Notes on a nanobody against Elongator complex protein 6

The target is Elongator complex protein 6 from flowering plants (Mesangiospermae), and the sequence used may be one domain of it. The binder is a nanobody, a single antibody domain that reaches its target mainly through three loops, CDR1, CDR2 and CDR3. Every structure here is a computer model, and every change in binding is a prediction drawn from such models, not a measurement. Residues are numbered straight along each chain as shown, not by an antibody scheme.

Target sequence: MDNSRANLLEEAVGISKGGRVVVVEDCVETSGAFVLHHFLKRSLYPDTSDVVIFIAFAHPFSHYERILRKMGCNLTVHRKNHRFLFLDMLTLECPDRSVKETRQDGLFALYGEIEKAVEIYSSLEGSRTITIMIDDISLIEVAANGSSNHVLDFLHYCYTLKAKYGCSFVTLNHEDIYSSANMLPLILQPEYLADVIIKAEPLATGLASDVHGQLTVLNKGSVCDLGGSSSKVCNFHFRVKENIVDYFYPGTQT

Starting nanobody: QVQLQESGGGLVQAGGSLRLSCAASGTISDLNLTGWYRQAPGKEREFVAAISSYGGTFYADSVKGRFTISRDNAKNTVYLQMNSLKPEDTAVYYCAVVNFGSSSSSVDAYWGQGTQVTVSS

Computed backbone of the complex, before any changes:
């Protein structure tokens, strides 16, 4: 990995690849989307042959292409080199998206497409990590006509790909939009399955002019900045810039 | 739809060579992978080699250095040159085209009927 990429987020997440589940949680006041973009760029570093399957419920490809280009990552090139597959789910309920391999709802068809892609890419070379990214879990419920059970089944099926192919996952979940108790499993089950939980929140005080929020990183079984710790919680502030994110501890620099 | 016509299989002695061809017709997306899988009796189908629409090549570890995949875009034809053949290369070889459609959010795979390759020792 390039030495210029070391930062507090990377230190908190640690040296864990392949078969990892990362959940990014945010709220309307403080977006966590930049964390998803960070992992997307990380997965596409030129010194690997890793592949990202990106499932977009929130934005079209042009949105991510523009953002990642400012970060020095050209998603169009990675699509051509078969390192980046973009599944645009804005058309999930379109009539021409009818059943492909199954006779179930659109989420079953989507799982089928993901599994096909994982099988194809896992067969092409040895020693590659396939990362499935979802932006975002909250909008899957909208696509599933408000059925929390179908969303949970879909996530469970996707999780079986970790066991079978060693896939990694990075998902975004808007924790503040779930207003009823029967939607609580949509927060709790992804958190239970996660190896790392990253939570973006507003500042408790809200007074620092150049601080956009705070990240709390719970790493359930990996090294943090203390080395060798079995479970670690890190908390630090962040500021989002046009092409980079600054991470720092509250107060002074050291 | 995509239609695939395979040719070039047959019987060959160990150490010999064969060249498989896969001619494709129909609607093939600008972003695709075209290549070969094989299936020996009693075994699961396994990947052999593929070439992207932009020229990148992929090989299974078992065939690296012996097989070469190439593409003639003018003819929509993909070739597999198989050298230094071994008895364990004996299988039915299937051509496959995988279309990656940006507007349909789908991965569509099309398969040929297969061609037998038999390597005798």
């Amino acid at each position: 990995m390039d030495n210029s990429r070391a930062n507090l987020l990377e230190e908190a997440v640690g040296i864990s690849k392949g078969g990892r589940v990362v959940v990014v949680e945010d709220c309307v006041e403080t977006s966590g989307a930049f964390v998803l973009h960070h992992f997307l760029k990380r997965s596409l570093y030129p010194d690997t042959s890793d592949v990202v399957i990106f499932i977009a419920f929130a934005h079209p490809f042009s949105h991510y292409e523009r953002i990642l280009r400012k970060m020095g990552c050209n998603l169009t090139v990675h699509r051509k080199n078969h390192r980046f597959l973009f599944l645009d789910m804005l058309t999930l309920e379109c009539p021409d998206r009818s059943v492909k391999e199954t006779r179930q709802d659109g989420l079953f068809a989507l799982y089928g497409e993901i599994e096909k892609a994982v099988e194809i890419y896992s067969s092409l070379e040895g020693s590659r990590t396939i990362t499935i990214m979802i932006d975002d879990i909250s909008l899957i419920e909208v696509a599933a006509n408000g059925s929390s059970n179908h969303v949970l089944d879909f996530l469970h099926y996707c999780y079986t790909l970790k066991a079978k192919y060693g896939c990694s996952f990075v998902t975004l979940n808007h924790e503040d939009i779930y207003s009823s108790a029967n939607m609580l499993p949509l927060i709790l089950q992804p958190e239970y399955l996660a190896d790392v939980i990253i939570k973006a929140e507003p500042l408790a005080t809200g007074l620092a002019s150049d601080v956009h929020g705070q990240l709390t990183v719970l790493n359930k079984g990996s090294v943090c900045d203390l080395g060798g710790s079995s479970s670690k919680v890190c908390n630090f502030h962040f500021r989002v810039k046009e092409n980079i994110v600054d991470y720092f501890y509250p107060g002074t620099q050291t | 739809q995509v239609q695939l016509q395979e040719s070039g299989g047959g019987l060959v002695q160990a150490g010999g060579s064969l060249r498989l061809s896969c001619a494709a017709s129909g609607t093939i997306s600008d972003l695709n992978l075209t290549g070969w899988y094989r299936q020996a009796p009693g075994k699961e189908r396994e990947f052999v080699a593929a070439i992207s629409s932009y020229g990148g090549t992929f090989y299974a570890d078992s065939v690296k250095g012996r097989f070469t995949i190439s593409r003639d875009n003018a003819k929509n034809t993909v070739y597999l040159q198989m050298n230094s053949l071994k008895p364990e290369d004996t299988a039915v070889y299937y051509c496959a085209v995988v279309n990656f459609g940006s507007s349909s959010s789908s991965v569509d795979a099309y398969w040929g009927q297969g061609t037998q390759v038999t390597v005798s020792s």

The starting design sits on a patch of the target that mixes charge and grease. Lys80, His82, Glu113 and Lys116 lie close to Leu85, Ile120 and Tyr121, with Asp88 at one edge and Ser123 and Leu124 at another. From CDR1, the binder's Leu31 lies against Arg79, Lys80 and His82, and Leu33 against His82. In CDR2, Tyr54 covers Lys80, while Phe58 rests on His82 and Leu124. Two framework residues help: Tyr37 hydrogen-bonds to Ser123, and Phe47 leans on Ser123 and Leu124. In CDR3, Val98 meets Ile120, Phe100 fills the space between His82, Leu85 and Tyr121, the Ser105 side chain hydrogen-bonds to the backbone of Asp88, and the backbone of Val107 hydrogen-bonds to Glu113 and Lys116. This design is the first running best.

The first mutation is Ala109Ile, near the end of CDR3. Ala109 has no steady contact with the target, and isoleucine is a much larger greasy side chain. It is the Ala109Ile variant whose binding to the target is assessed here, and that binding is predicted to be stronger than that of the running best. The mutant becomes the new running best. Ile109 now rests on the target's Lys116 and Ile120, and the backbones of the binder's Ser104 and the target's Asp88 form a hydrogen bond. The hydrogen bonds from Tyr37 and Ser105 disappear. The likely reason for the gain is the added greasy contact, which seems to outweigh those losses.

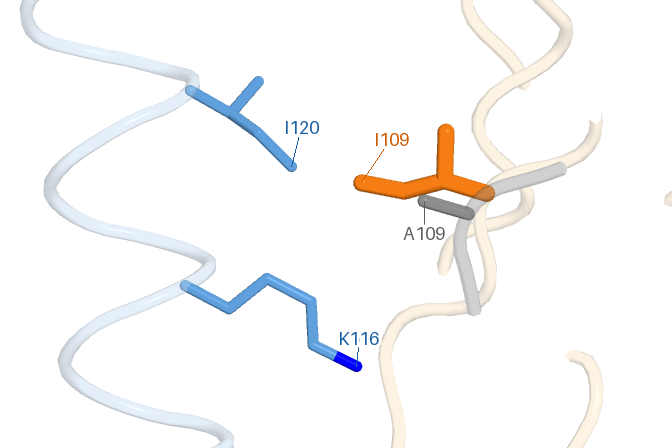
Close-up of Ala109Ile with the target's Lys116 and Ile120; the old side chain is gray, the new one orange and the target's residues blue. Dashes in these pictures mark polar contacts in a single prediction; only those that persist from model to model count as bonds in the text.

The next mutant is Tyr54Arg/Tyr59Trp, both in CDR2. Tyr54 covers the target's Lys80, and Tyr59 only grazes Glu125. The mutations bring a positive charge to position 54 and a larger aromatic ring to position 59. Given Tyr54Arg/Tyr59Trp, the variant is expected to fall far short of the running best in binding the target, so the running best stays. The model finds no trustworthy placement for this mutant, so no new contacts can be read. Arginine beside a lysine probably brings repulsion, but the two mutations are not separated, and Trp59 may share the blame.

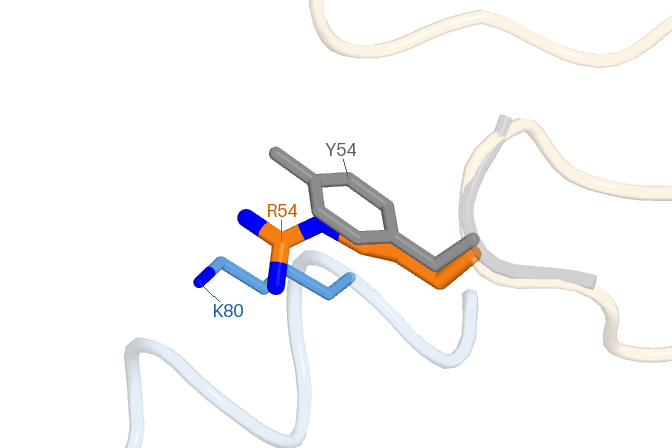
Close-up of Tyr54Arg, laid onto the earlier design's pose, with the target's Lys80.

Leu31Trp/Ser52Thr changes CDR1 and CDR2 together. Leu31 lies against the target's Arg79 and Lys80, while Ser52 makes only slight contact with Lys80 and His82. Both replacements are bulkier. Variant Leu31Trp/Ser52Thr -> predicted affinity loss, and a large one; the running best is unchanged. On paper the contacts look healthy: Trp31 still covers Arg79 and Lys80 and adds a backbone hydrogen bond to His82, Thr52 settles on His82, and Tyr37 regains its bond to Ser123. The contacts therefore don't explain the result. Crowding from the added bulk is possible, but nothing here shows it.

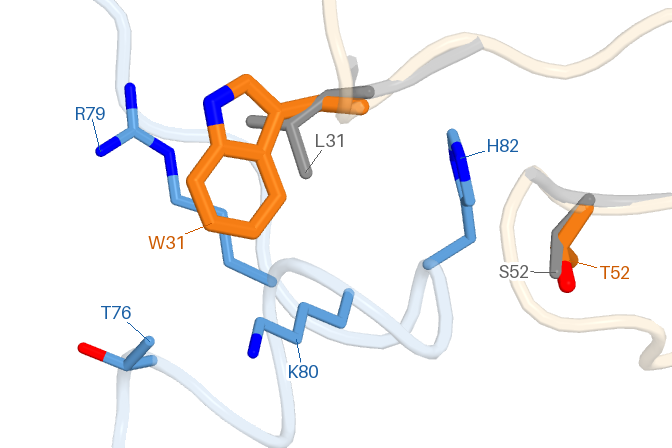
Close-up of Leu31Trp/Ser52Thr with the target's Thr76, Arg79, Lys80 and His82.

Phe100Pro follows, in the middle of CDR3. Phe100 reaches the target's His82, Leu85 and Tyr121 with its aromatic ring, and proline is smaller, rigid and not aromatic. With Phe100Pro, the overall complex is predicted to be much more loosely bound, and the mutation is dropped. No reliable pose emerges, so the new contacts stay unknown. The likely cause is the missing ring, though proline's stiffness could also disturb the loop.

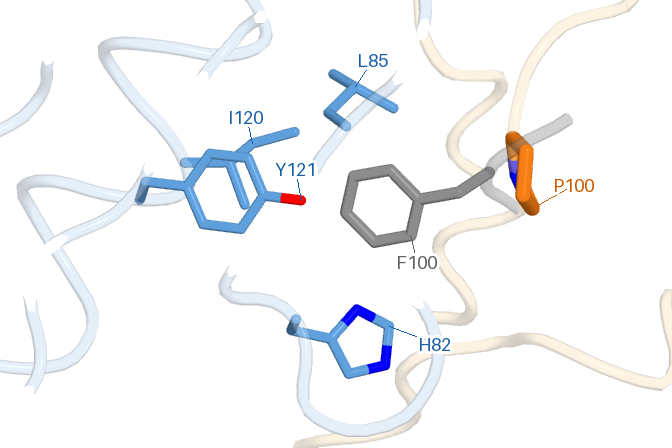
Close-up of Phe100Pro, laid onto the earlier design's pose, with the target's His82, Leu85, Ile120 and Tyr121.

Phe58Tyr/Phe100Ser returns to position 100 and adds a CDR2 mutation. Phe58 rests on the target's His82 and Leu124; Phe100 holds the same three neighbors as before. Tyrosine keeps a ring and adds a hydroxyl, while serine is small and polar. The Phe58Tyr/Phe100Ser variant's engagement with the target likely fades, and by a wide margin, so the running best stands. Tyr58 now hydrogen-bonds to the backbone of Asn81, Leu31 gains a backbone hydrogen bond to His82, Tyr37 bonds to Ser123 again, and the binder's Asp108 forms a salt bridge with Lys116. Against that, Ser100 scarcely meets His82 and Leu85, and Ile109 leaves Lys116. New polar bonds probably don't make up for the lost greasy contact at position 100, although Phe58Tyr is not tested alone.

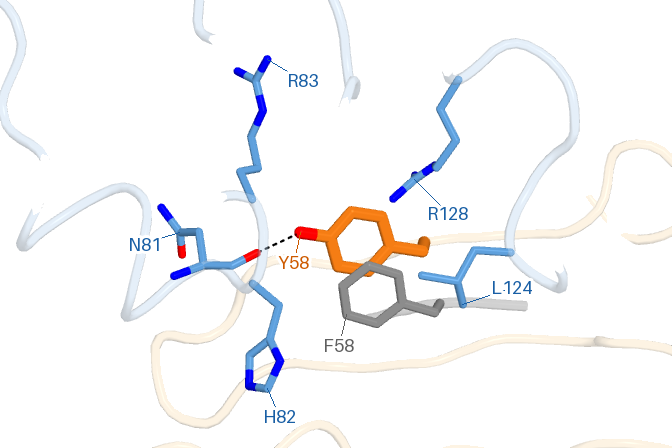
Close-up of Phe58Tyr with the target's Asn81, His82, Arg83, Leu124 and Arg128.

Tyr54Asp tests position 54 by itself. Tyr54 still covers the target's Lys80, and aspartate swaps that broad ring for a short, negatively charged side chain. It is the Tyr54Asp variant whose binding to the target is assessed here, and that binding is predicted to be on par with that of the running best. With no gain, the mutation is not carried forward. Asp54 makes only light contact with Lys80 and Asn81. Its attraction to the lysine's positive charge may offset the lost surface.

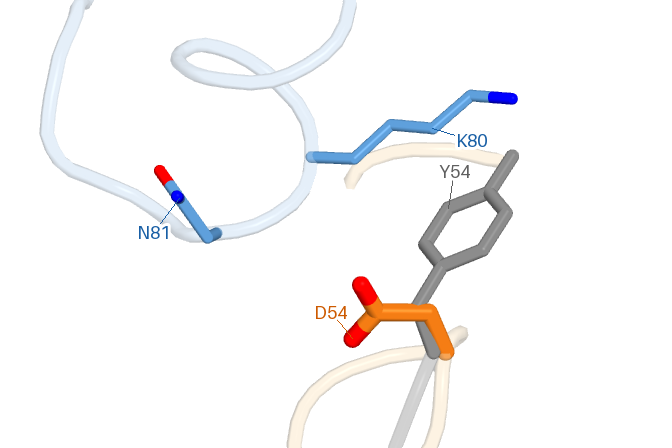
Close-up of Tyr54Asp with the target's Lys80 and Asn81.

Ser53Glu is next door in CDR2. Ser53 has no steady contact with the target, and glutamate is longer and negatively charged. Given Ser53Glu, the variant is expected to equal the running best in binding the target, and the running best is kept. Glu53 finds no steady partner either, which fits the flat result: a charge that meets nothing has little to offer.

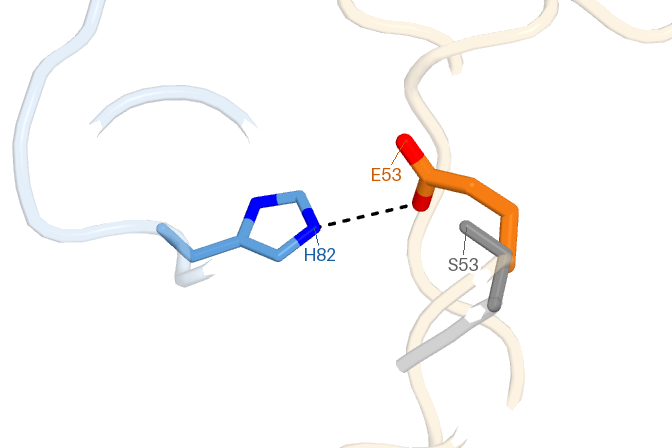
Close-up of Ser53Glu with the target's His82.

Ser104Gly trims a CDR3 residue down to no side chain at all. Ser104 shares a backbone-to-backbone hydrogen bond with the target's Asp88 and also rests against it. Variant Ser104Gly -> predicted affinity gain, and a plain one, so this mutant becomes the running best, with Ile109 still in place. Gly104 keeps the backbone bond and gives up only the side-chain contact. The contacts alone don't account for an improvement; glycine's smaller size and greater flexibility may let the loop sit more easily.

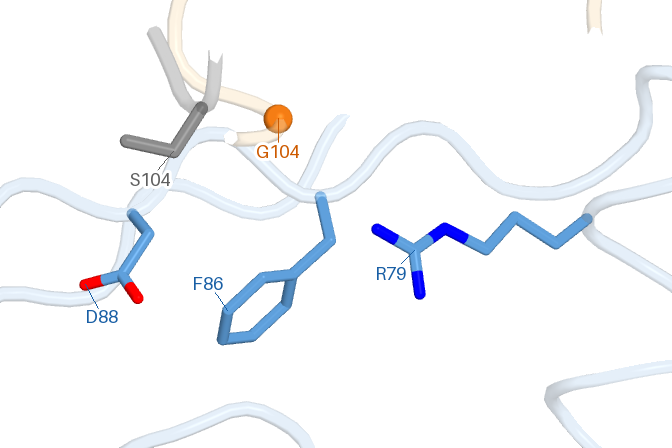
Close-up of Ser104Gly with the target's Arg79, Phe86 and Asp88.

Tyr54Leu/Asp108Asn pairs CDR2 with CDR3. Tyr54 covers the target's Lys80, and Asp108 has no steady contact. Leucine is greasy but not aromatic, and asparagine removes a negative charge. With Tyr54Leu/Asp108Asn, the overall complex is predicted to be far more loosely bound, and the running best stays. The model gives no dependable pose, so the contacts offer no explanation. Leucine lacks both tyrosine's ring and aspartate's charge to set against Lys80, but the loss of Asp108 could matter just as much.

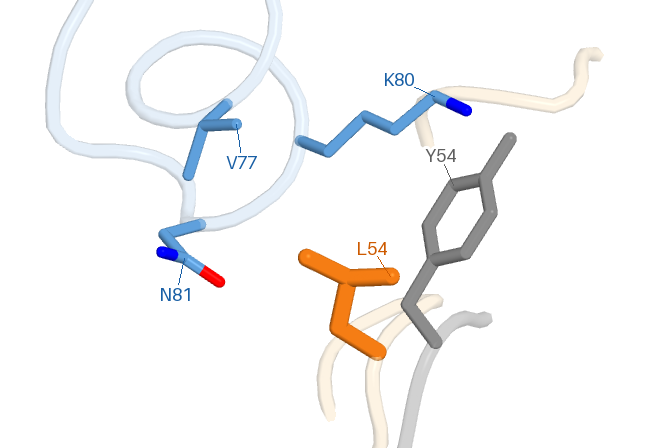
Close-up of Tyr54Leu with the target's Val77, Lys80 and Asn81.

Val98Ile/Val107Ile lengthens two CDR3 side chains by one carbon each. Val98 lies on the target's Ile120, and Val107 holds Glu113 and Lys116 through backbone hydrogen bonds. The Val98Ile/Val107Ile variant's engagement with the target likely intensifies, a plain gain, and both mutations join the running best. Ile98 stays on Ile120. Ile107 keeps its backbone bonds and now also rests on Lys116 and Ala117. The extra greasy surface is the probable reason, though the two mutations are not told apart.

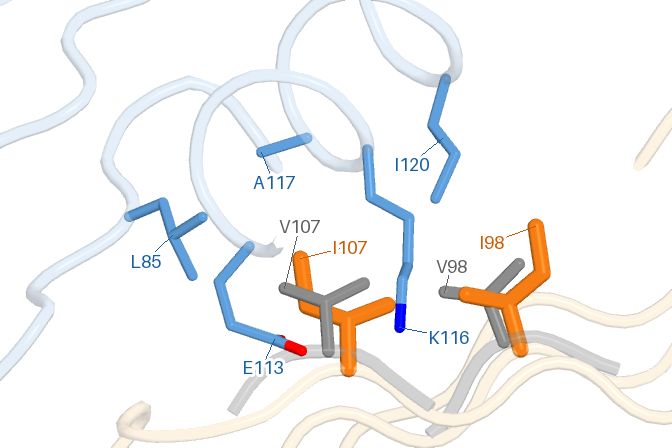
Close-up of Val98Ile/Val107Ile with the target's Leu85, Glu113, Lys116, Ala117 and Ile120.

Leu33Gly removes a CDR1 side chain that lies on the target's His82. It is the Leu33Gly variant whose binding to the target is assessed here, and that binding is predicted to be much weaker than that of the running best, which remains in place. The modelled binder takes up a different pose, in which Gly33 just grazes the target's Leu188. Without leucine's greasy side chain, the original placement has probably lost one of its supports.

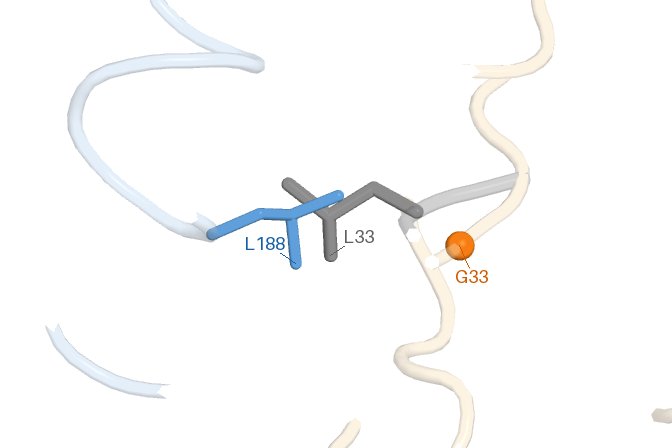
Close-up of Leu33Gly, with the old binder laid onto the new pose, and the target's Leu188.

Thr34Met/Ser106Arg combines CDR1 and CDR3. Thr34 has no steady contact with the target, and Ser106 makes slight contact with Glu113. Methionine is larger and greasier; arginine is long and positive. Given Thr34Met/Ser106Arg, the variant is expected to equal the running best in binding the target, and neither mutation is kept. Met34 still meets nothing, while Arg106 now lies against Glu113. Opposite charges suit each other, yet no salt bridge appears, which may be why the contact brings no visible benefit.

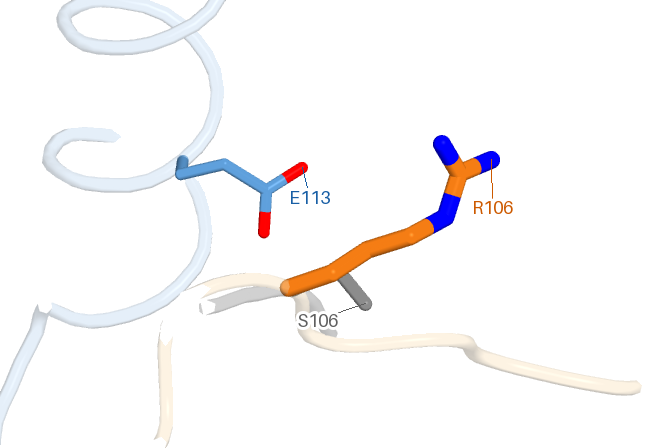
Close-up of Ser106Arg with the target's Glu113.

Leu31Gln/Leu33Phe alters both CDR1 leucines. Leu31 covers the target's Lys80 and His82, and Leu33 lies on His82. Glutamine is polar; phenylalanine is greasy but bulkier and aromatic. Variant Leu31Gln/Leu33Phe -> predicted affinity loss, again a large one, and the running best holds. No pose can be trusted here. Losing grease at 31 and adding bulk at 33 are both plausible causes, and this mutant can't separate them.

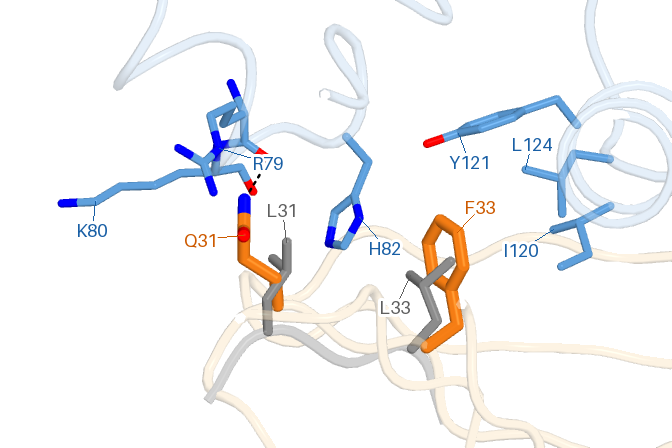
Close-up of Leu31Gln/Leu33Phe with the target's Arg79, Lys80, His82, Ile120, Tyr121 and Leu124.

Gly56Val/Ser106Arg brings arginine back at 106 beside a CDR2 mutation. Gly56 has no steady contact, and Ser106 only skims the target's Glu113. With Gly56Val/Ser106Arg, the overall complex seems just as tightly bound in the computed model, so the running best is unchanged. Val56 rests on Asn81, and Leu31 trades its side-chain contact with His82 for a backbone hydrogen bond. Arg106 does no more at Glu113 than serine does. The small gains and losses probably cancel.

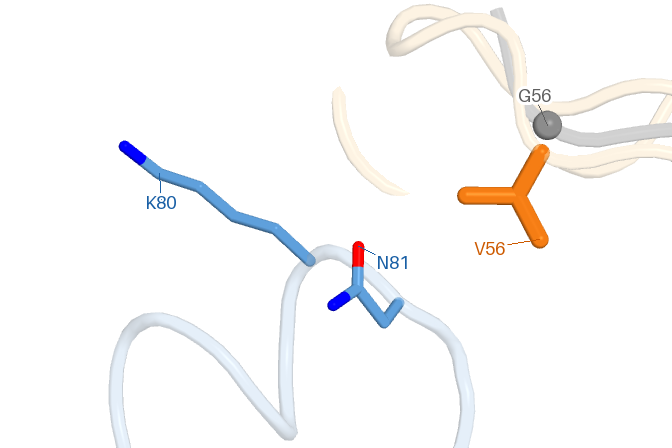
Close-up of Gly56Val with the target's Lys80 and Asn81.

Ser106Arg then stands alone, with Ser106 again making slight contact with the target's Glu113. The Ser106Arg variant's engagement with the target likely remains steady, and the running best is retained. Arg106 still only brushes Glu113, and Ile109 loses its contact with Ile120. An arginine that forms no firm bond to the glutamate probably has little to add.

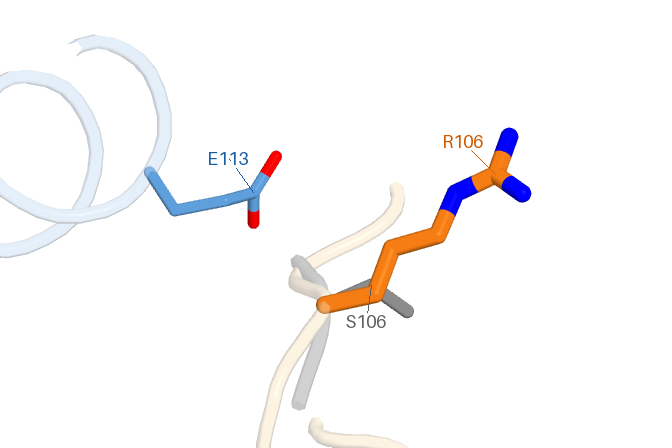
Close-up of Ser106Arg with the target's Glu113.

The overall best is therefore the mutant carrying Ala109Ile, Ser104Gly, Val98Ile and Val107Ile, all in CDR3. It is predicted to bind far better than the starting design, through an interface modelled with confidence. A salt bridge between the binder's Lys64 and the target's Glu125 also appears in it.

Final nanobody: QVQLQESGGGLVQAGGSLRLSCAASGTISDLNLTGWYRQAPGKEREFVAAISSYGGTFYADSVKGRFTISRDNAKNTVYLQMNSLKPEDTAVYYCAVINFGSSGSSIDIYWGQGTQVTVSS

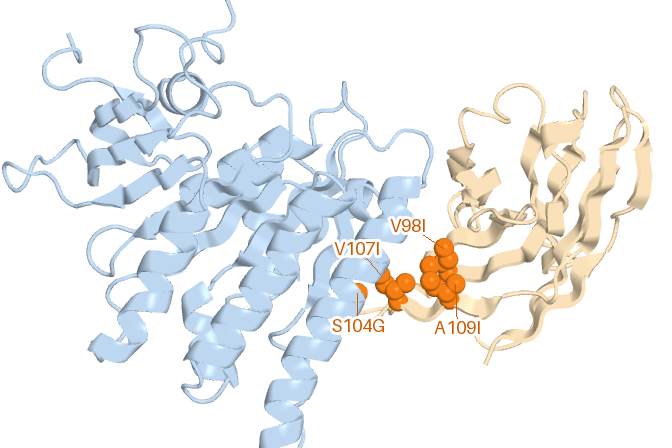
The whole final complex, with the target pale blue, the binder pale orange, and the side chains that differ from the start as orange spheres.

What this target wants, as far as the predictions favor anything, is a greasy CDR3 with a close fit. Position 100 needs a large aromatic side chain against His82, Leu85 and Tyr121; proline alone costs a great deal, and serine does too in company with Phe58Tyr. Isoleucine is favored at 109, over Lys116 and Ile120, and at 98 and 107 as a pair whose shares remain unknown. Glycine is favored at 104. In CDR1, position 33 needs a greasy side chain, since glycine there is very costly, and leucine is the safe choice at 31 and 33, because every mutant that replaces it loses heavily, though some carry a second mutation. Position 54, facing Lys80, accepts tyrosine or aspartate; arginine and leucine are best avoided there, with the doubt that each was tried alongside another mutation. Phe47 and Phe58 add greasy contact around Leu124, but Phe47 is untested and Phe58 was never changed alone. Charge placed at 53 or 106 brings no predicted gain, so a charged side chain seems worth adding only where it can truly engage a partner.